# Designing a minibinder against pyruvate synthase

The surface of pyruvate synthase covered by this 68-residue minibinder combined helices, strands and loops, with aromatic side chains lying among charged and polar ones.

Target sequence (possibly a single domain of the enzyme): MYEIRIHSRGGQGGVTAAKLLALAAFRDGKHATACPFYGAERRGAPVVSFVRIDDEPIKVYSQIHEPDLVIVLDTSIMDVVDVLDGLKADGTVLLNSAHPVAGCNGTCRHVDLTGIALAQNLVIAGSPILNTPVLGALAKMGVVTLPSAEQAIREMFSDERNVKAARAAYEELKI

Starting binder: GLSLNEVMGEVFQLVHEGDLKKAEKFLKKNADVNDIDLDKIKDEIPYQSDKKVGKAVYDIIKRLKEEQ

A model of the two together, with the target as the first chain:
Amino acid sequence: MYEIRIHSRGGQGGVTAAKLLALAAFRDGKHATACPFYGAERRGAPVVSFVRIDDEPIKVYSQIHEPDLVIVLDTSIMDVVDVLDGLKADGTVLLNSAHPVAGCNGTCRHVDLTGIALAQNLVIAGSPILNTPVLGALAKMGVVTLPSAEQAIREMFSDERNVKAARAAYEELKI
Amino acid sequence: GLSLNEVMGEVFQLVHEGDLKKAEKFLKKNADVNDIDLDKIKDEIPYQSDKKVGKAVYDIIKRLKEEQ
């Protein structure tokens, strides 16, 4: 069981990123469950989404308290939420940031998903689209395959800039 | 108190275990069903490992909302 916690603000696409990740895992022949926020989402407020991926059917639906991977789509959340809470000792962090961040509990990765989205003009209502470039970063980390990430994106979005942004994130993330 | 996401996690778990009456009782005790976004639950079903559990949870909440 690989357990993922996604930190975002309302309207930043963290819920959609969880759905895309589950769909990509299905395309890889895995089982997955995305558990987004069930209540009314307030724009700008911190939001948590959960994804589970396994070779076997998933029978757990509770919140993820000890994630293998933490994804932070907006690092300003770190000022008000302990995003590393419960991260496993060998766990990984992926940050939407152009710069490294010290103090990780495990392997810490960063990539400028915002910059990638802006370079592709992937903007809706003044906000860069983060949910598709993040799939490319996750593919680089081996969470899902790149072909399956691209297929999941195309299933949900017709605009090819989304796949281009995912490919850019895949190439840009250093591991 | 439990957050709405914590309540929903337990409801899904109980439904998965076949304890539909216990799931309904737990939901009514710990949440206002009018605060639950039924469209989000429906949209989530395709992204679940066991879609029948998601459908059963959807049906329980829809019925409870209609009874309010």
């Amino acid at each position: 069981m690989y357990e993922i916690r996604i930190h975002s603000r309302g309207g930043q696409g963290g819920v959609t990123a969880a759905k895309l990740l589950a769909l990509a895992a299905f395309r890889d022949g895995k089982h997955a469950t995305a558990c987004p926020f069930y209540g009314a989402e307030r724009r700008g407020a911190p939001v948590v989404s959960f994804v589970r991926i396994d070779d076997e059917p998933i029978k757990v639906y509770s919140q993820i308290h000890e994630p293998d991977l933490v994804i932070v789509l907006d690092t300003s959340i770190m000022d008000v939420v302990d995003v590393l809470d419960g991260l496993k000792a060998d766990g990984t962090v992926l940050l939407n940031s152009a710069h490294p961040v010290a103090g990780c509990n495990g392997t810490c990765r960063h990539v400028d998903l915002t910059g990638i989205a802006l370079a592709q003009n992937l903007v809706i209502a003044g906000s860069p689209i983060l949910n598709t470039p993040v799939l490319g970063a996750l593919a680089k980390m081996g969470v899902v395959t790149l072909p399956s990430a691209e297929q999941a994106i195309r299933e949900m979005f017709s605009d090819e800039r989304n796949v281009k942004a995912a490919r850019a994130a895949y190439e840009e993330l250093k591991i | 108190g439990l957050s709405l996401n914590e309540v929903m996690g337990e409801v899904f778990q109980l439904v998965h275990e076949g304890d539909l009456k216990k799931a309904e009782k737990f939901l009514k005790k710990n949440a206002d069903v009018n605060d639950i976004d039924l469209d989000k639950i429906k949209d989530e079903i395709p992204y679940q490992s066991d879609k029948k559990v998601g459908k059963a949870v959807y049906d329980i909440i829809k019925r409870l909302k209609e009874e309010q």

All structures and binding outcomes here were computed, and none was measured. Each design was made from the running best and compared with it.

## 1. Glu44 to Leu

The first mutation, in the binder's third helix, was Glu44 to Leu. The starting binder had no reliably predicted placement, so the glutamate's contacts were unknown.

The design outperformed the start in silico and became the running best. Leu44 rested against target Pro36, whose nonpolar ring probably suited a hydrocarbon neighbour better than a carboxylate.

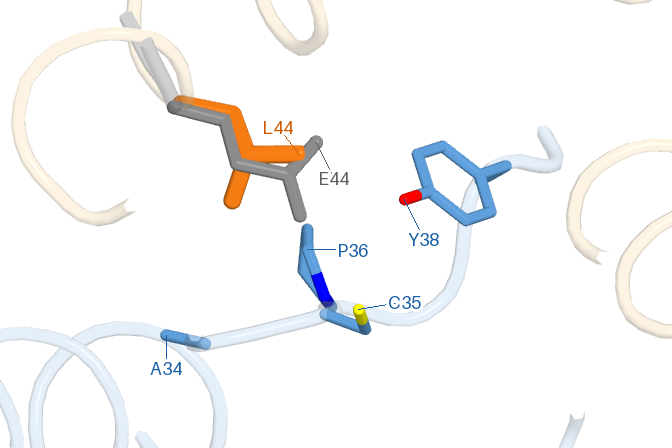
Glu44 to Leu near target Ala34, Cys35, Pro36 and Tyr38, with the old side chain gray, the new one orange and target residues blue. Here and below, any dashes link polar atoms that lie close in one sampled model; some don't hold up in repeat predictions, and the text doesn't count them.

## 2. Lys40 to Leu

One helical turn earlier, binder Lys40 was changed to Leu. The lysine had lain against target Pro36 and hydrogen-bonded to the backbone of Phe37 and Gly39.

This design also outperformed the running best in silico and was kept. Leu40 retained only the Pro36 contact, suggesting that a compact nonpolar group was worth more here than the lysine's hydrogen bonds.

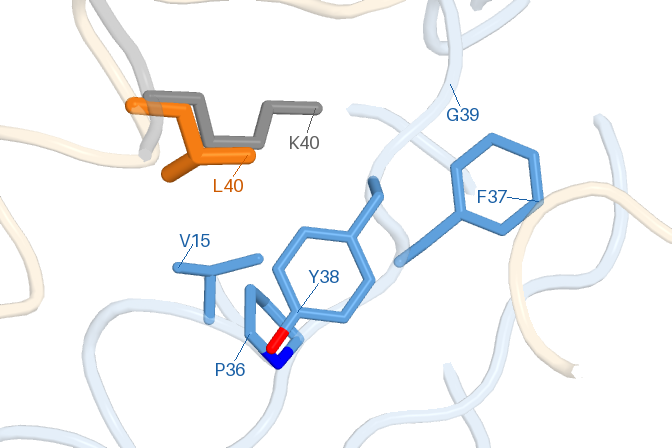
Lys40 to Leu, with target Val15, Pro36, Phe37, Tyr38 and Gly39.

## 3. Val53 to Pro

Early in the binder's fourth helix, Val53, which touched target Tyr61, became Pro.

Proline outperformed valine in silico and was carried forward. It still met Tyr61, but the preceding binder loop changed partners. Gln48 and Ser49 gained hydrogen bonds to the backbone of target Ala34 and Ala32, respectively, while Ser49 lost its contacts with Thr33 and Ile58. Proline's rigidity may have helped set this loop against the target strand.

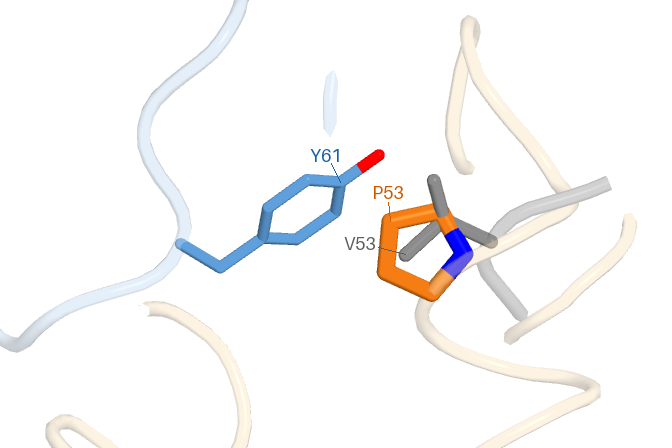
Val53 to Pro beside target Tyr61.

## 4. Ser49 to Tyr

Within that loop, Ser49 was changed to Tyr. The serine had touched target His31 and bonded to the Ala32 backbone through both its own backbone and its side chain.

The design underperformed by a wide margin in silico and was dropped. It could no longer be placed with confidence, perhaps because the large ring could not fit where serine had bonded so close to the strand.

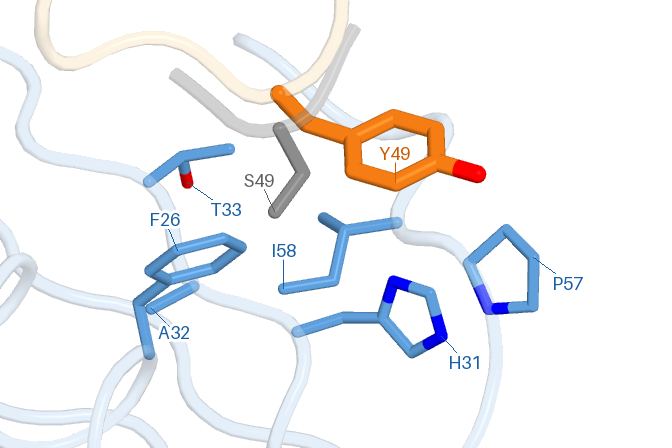
Ser49 to Tyr, with target Phe26, His31, Ala32, Thr33, Pro57 and Ile58.

## 5. Lys51 to Arg

Lys51, in the binder's fourth helix, had no lasting contact with the target and was changed to Arg.

The two designs performed about equally in silico, so the lysine stayed. Arginine found no steady partner either, consistent with a charge-preserving swap outside the interface.

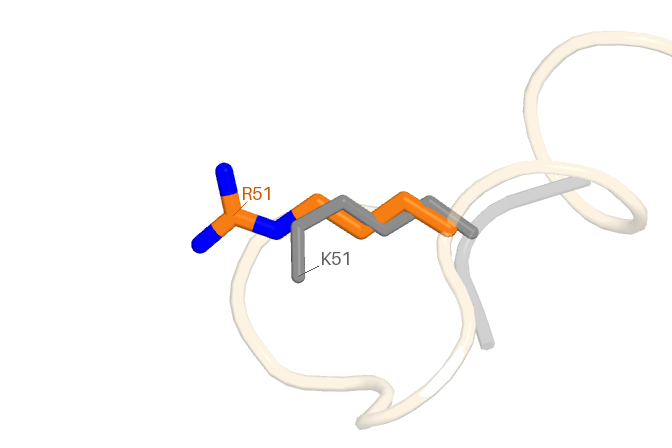
Lys51 to Arg, with no target residue near enough to draw.

## 6. Glu10 to Arg and Glu17 to Asp

Two mutations were made in the binder's first helix, Glu10 to Arg and Glu17 to Asp. Neither glutamate had consistently touched the target.

Together they outperformed the running best in silico, and both were kept. The new residues made no steady target contacts either, so the contacts did not explain the gain, and neither mutation could be credited alone.

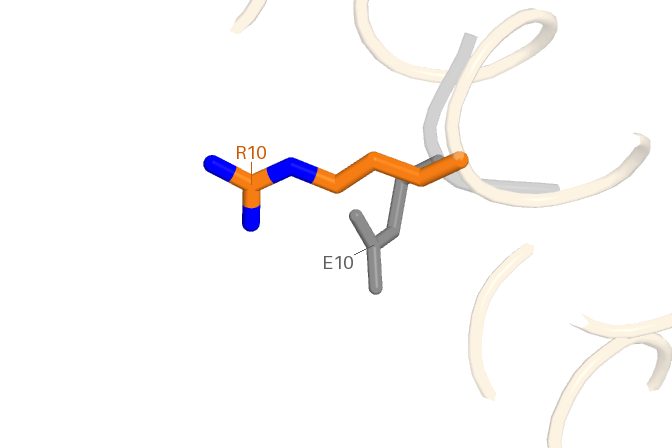
Glu10 to Arg, with no target residue within drawing range.

## 7. Asp37 to Leu

Binder Asp37, in the loop before the third helix, only grazed target Tyr38. It was changed to Leu.

In silico, the design underperformed heavily and was discarded. Leu37 had no steady partner, and three other binder contacts disappeared: Asn5 with target Gln63, Met8 with Tyr38, and Leu44 with Lys19. Aspartates often cap the start of a helix, so this one may have been supporting the binder's shape.

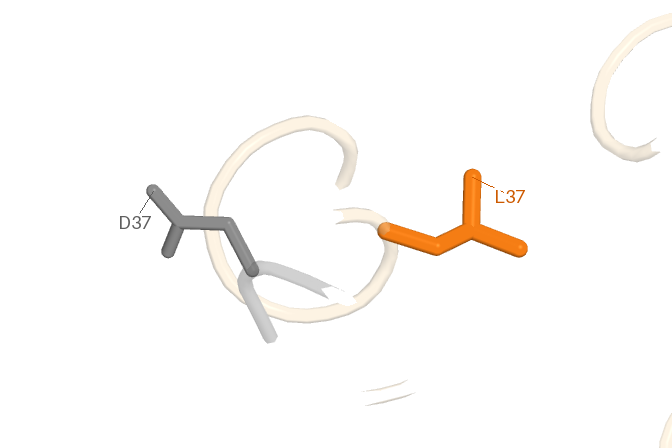
Asp37 to Leu, with the old binder laid onto the new pose and no target residue close enough to draw.

## 8. Phe12 to Thr and His16 to Tyr

This design combined Phe12 to Thr with His16 to Tyr in the binder's first helix. Phe12 had contacted target Tyr38 and Tyr61, and His16 had contacted Lys59 and Tyr61.

The pair outperformed the running best in silico and took its place. Thr12 touched only Tyr61, Tyr16 kept both of histidine's partners, and binder Asn5 lost its contact with target Gln63. A smaller residue at 12 and a larger polar ring at 16 may have fitted better around Tyr61, though their effects could not be separated.

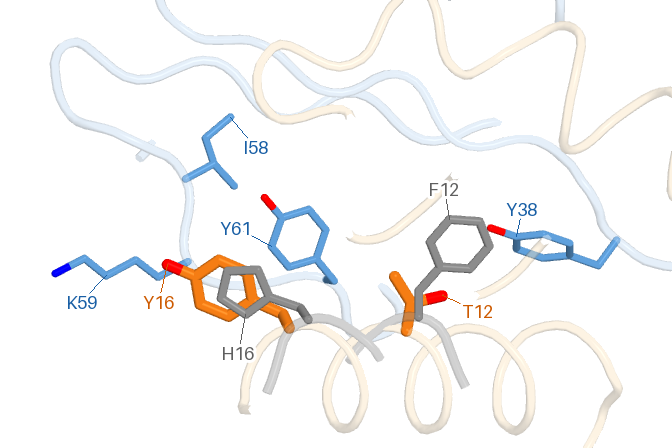
His16 to Tyr and Phe12 to Thr, with target Tyr38, Ile58, Lys59 and Tyr61.

## 9. Asn5 to His

Near the start of the binder's first helix, Asn5 became His. The asparagine had sat against target Phe37 and hydrogen-bonded to the Tyr38 backbone.

Histidine underperformed badly in silico, leaving the running best unchanged. No dependable complex was predicted. The bulkier ring may have been unable to reproduce the small amide's bond to the target loop.

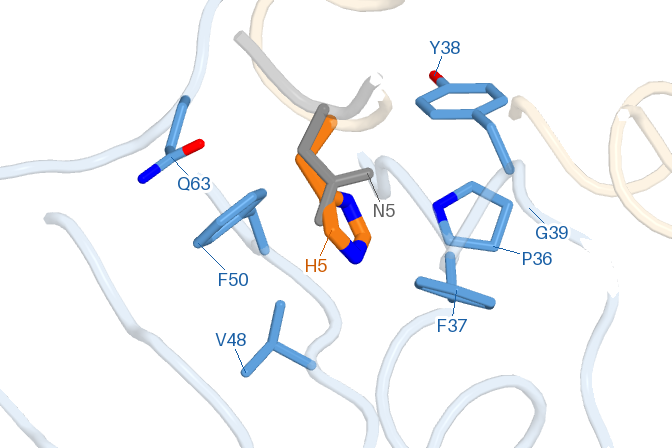
Asn5 to His, with target Pro36, Phe37, Tyr38, Gly39, Val48, Phe50 and Gln63.

## 10. Leu4 to Lys

The neighbouring binder residue, Leu4, lay against target Tyr38 and was changed to Lys.

The result underperformed the running best by a large margin in silico and was set aside. Lys4 still reached Tyr38. Binder Asn5 gained contact with Tyr38 and Leu44 with Phe37, while Leu40 lost Pro36. A flexible, charged chain probably covered the aromatic ring less well than leucine and disturbed the nearby packing.

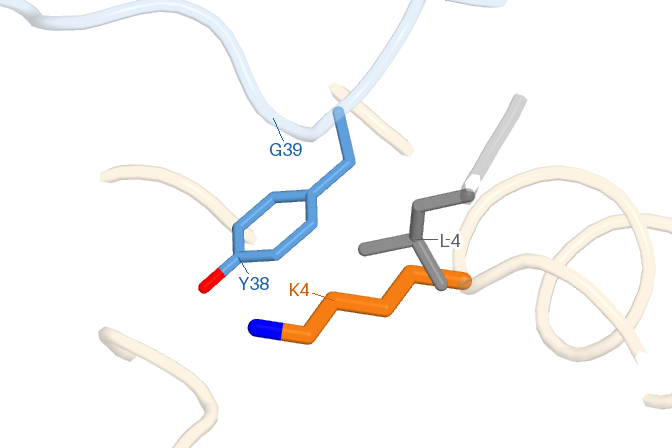
Leu4 to Lys beside target Tyr38 and Gly39.

## 11. Thr12 to Val and Asp35 to His

Thr12 to Val was paired with Asp35 to His. The binder's threonine had touched target Tyr61, and the loop aspartate had just brushed Tyr38 and Ala40.

This combination strongly underperformed in silico and was not kept. Its position on the target was uncertain. Valine removed a hydroxyl while preserving shape, and histidine removed a negative charge from the loop. Either or both could have been responsible.

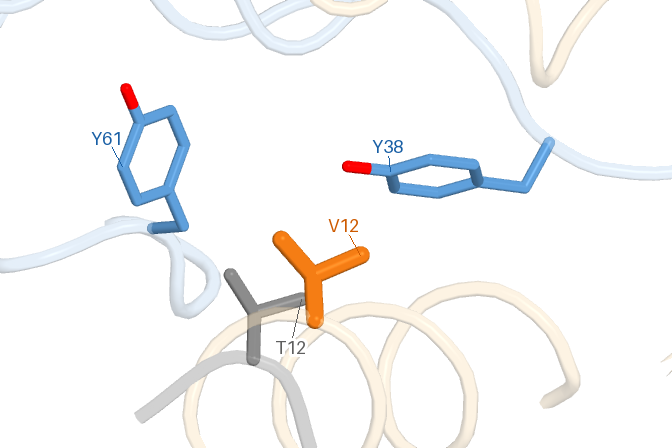
Thr12 to Val, with target Tyr38 and Tyr61.

## 12. Tyr16 to Phe

Binder Tyr16, lying against target Lys59 and Tyr61, was changed to Phe, which removed only its hydroxyl.

Phenylalanine underperformed tyrosine substantially in silico, so Tyr16 stayed. The ring kept both partners, and binder Leu44 gained a contact with target Cys35. These contacts did not explain the loss, although histidine and tyrosine both offered a polar group that phenylalanine lacked.

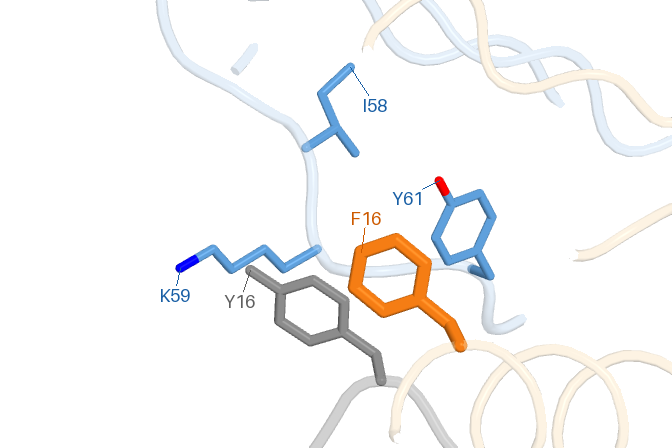
Tyr16 to Phe, with target Ile58, Lys59 and Tyr61.

## 13. Tyr47 to His

Binder loop residue Tyr47 became His. Its side chain had nestled against target Lys19, Leu23 and Met156, while its backbone bonded to that of Ala34.

The design greatly underperformed in silico and was rejected. It lacked a reliable placement, probably because the smaller, more polar ring could not cover this largely nonpolar patch.

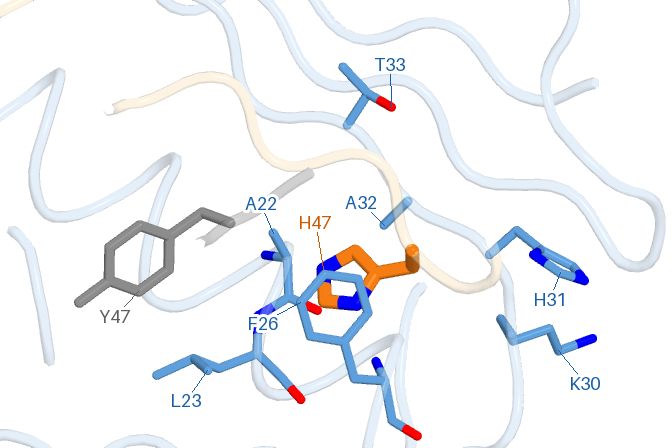
Tyr47 to His, with the variant laid onto the earlier design's pose, near target Ala22, Leu23, Phe26, His31, Ala32 and Thr33.

## 14. Asn5 to Lys and Tyr47 to Glu

Asn5 to Lys was combined with Tyr47 to Glu. Binder Asn5 had contacted target Phe37 and Tyr38, and Tyr47 had contacted Lys19, Leu23, Ala34 and Met156.

In silico this pair underperformed severely, and neither mutation was kept. The prediction settled on no trustworthy arrangement. Blame could not be divided, but the loss agreed with both histidine substitutions, suggesting that these sites favored their original side chains.

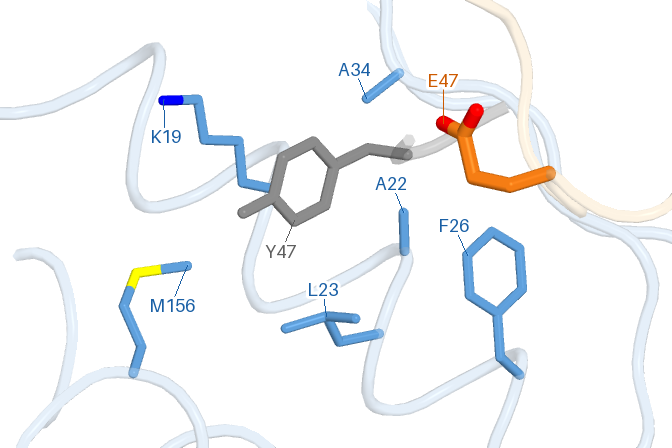
Tyr47 to Glu, with the variant laid onto the earlier design's pose, near target Lys19, Ala22, Leu23, Phe26, Ala34 and Met156.

## 15. Tyr16 to Glu and Asp35 to Glu

The binder received Tyr16 to Glu and Asp35 to Glu. Tyr16 had rested on target Lys59 and Tyr61, while Asp35 had only skimmed Tyr38 and Ala40.

The running best stayed, as this design underperformed it by far in silico. No clear binding mode emerged, despite the possibility of pairing glutamate with Lys59. Losing the ring at 16 was a plausible cause, but so was lengthening the side chain at 35.

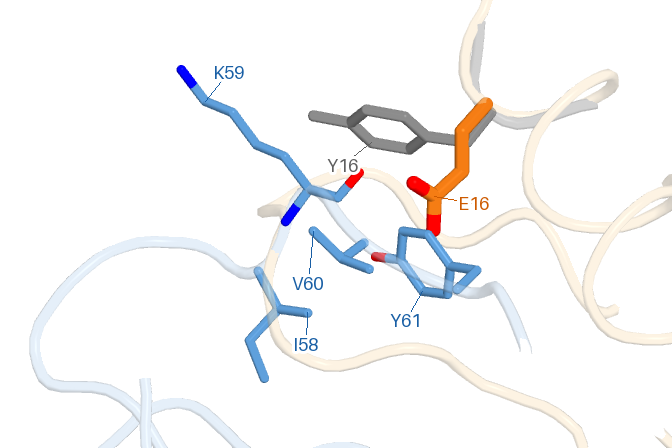
Tyr16 to Glu, with the variant laid onto the earlier design's pose, near target Ile58, Lys59, Val60 and Tyr61.

## 16. Glu6 to Thr

In the binder's first helix, Glu6 lightly touched target Gln63 and His65. It was changed to Thr.

Threonine underperformed sharply in silico and was not adopted. The binder's placement became uncertain, which such faint contacts did little to explain. Threonine's lower preference for helices may have contributed.

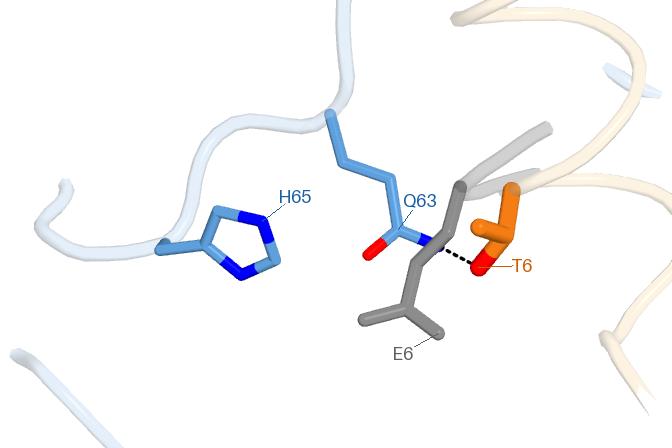
Glu6 to Thr near target Gln63 and His65.

## 17. Leu40 to Phe

Binder Leu40, which sat against target Pro36 in the third helix's contact face, became Phe.

The mutation underperformed leucine by a long way in silico and was dropped. No convincing complex was predicted. Since leucine had also beaten lysine, the site appeared to favor a nonpolar side chain of limited bulk.

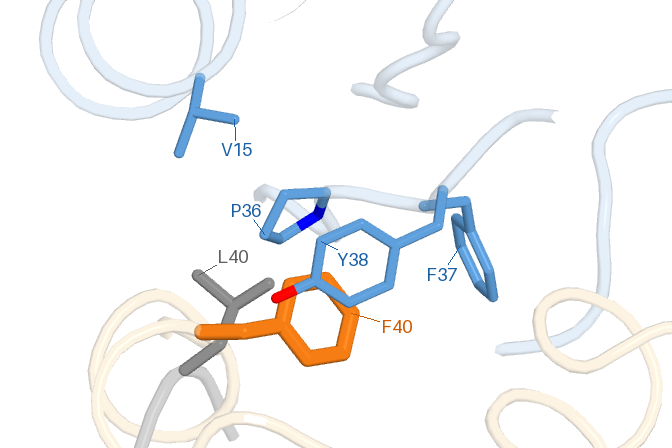
Leu40 to Phe, with target Val15, Pro36, Phe37 and Tyr38.

## The final design

Design 8 was the overall best. It far outperformed the start in silico and had a confidently predicted interface. It carried Glu10 to Arg, Phe12 to Thr, His16 to Tyr, Glu17 to Asp, Lys40 to Leu, Glu44 to Leu and Val53 to Pro.

Final binder: GLSLNEVMGRVTQLVYDGDLKKAEKFLKKNADVNDIDLDLIKDLIPYQSDKKPGKAVYDIIKRLKEEQ

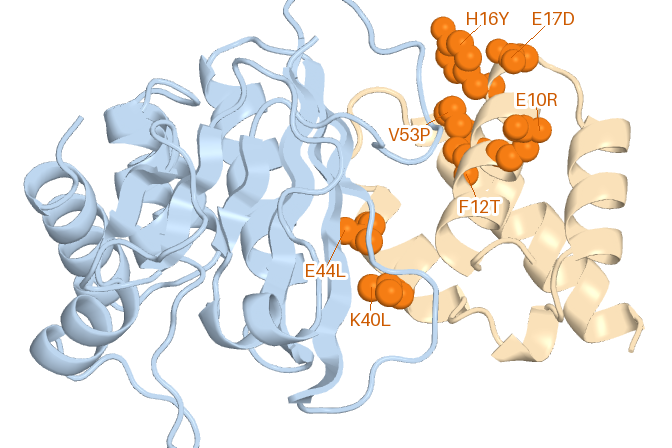
The whole final complex, with the target pale blue, the binder pale orange and side chains that differ from the start as orange spheres.

## What the predictions favored

Around target Pro36 and Tyr38, the predictions favored aliphatic side chains, namely leucines at binder positions 4, 40 and 44, accompanied by the untested Met8 and Ile41. They also favored a small amide, Asn5, bonded to that loop's backbone.

Along the target strand from His31 to Ala34, the binder's loop supplied hydrogen bonds through Tyr47, Gln48 and Ser49. A large aromatic was preferred at 47, against target Lys19, Leu23 and Met156, and a small polar residue at 49. Binder Asp43, never varied, formed a salt bridge with Lys19.

Around target Tyr61, the preferred set was binder Pro53, a hydroxyl-bearing ring at 16 and Thr12, though Thr12 was never tested alone. The unvaried Gln13 bonded to the backbone of target Lys59, Tyr61 and Ser62.

The predictions argued against extra bulk at binder positions 5, 40 and 49, charge at 4, 40 and 44, and removing the hydroxyl at 16. They also favored keeping Glu6 and Asp37, whose replacement was costly even though they had little contact with the target.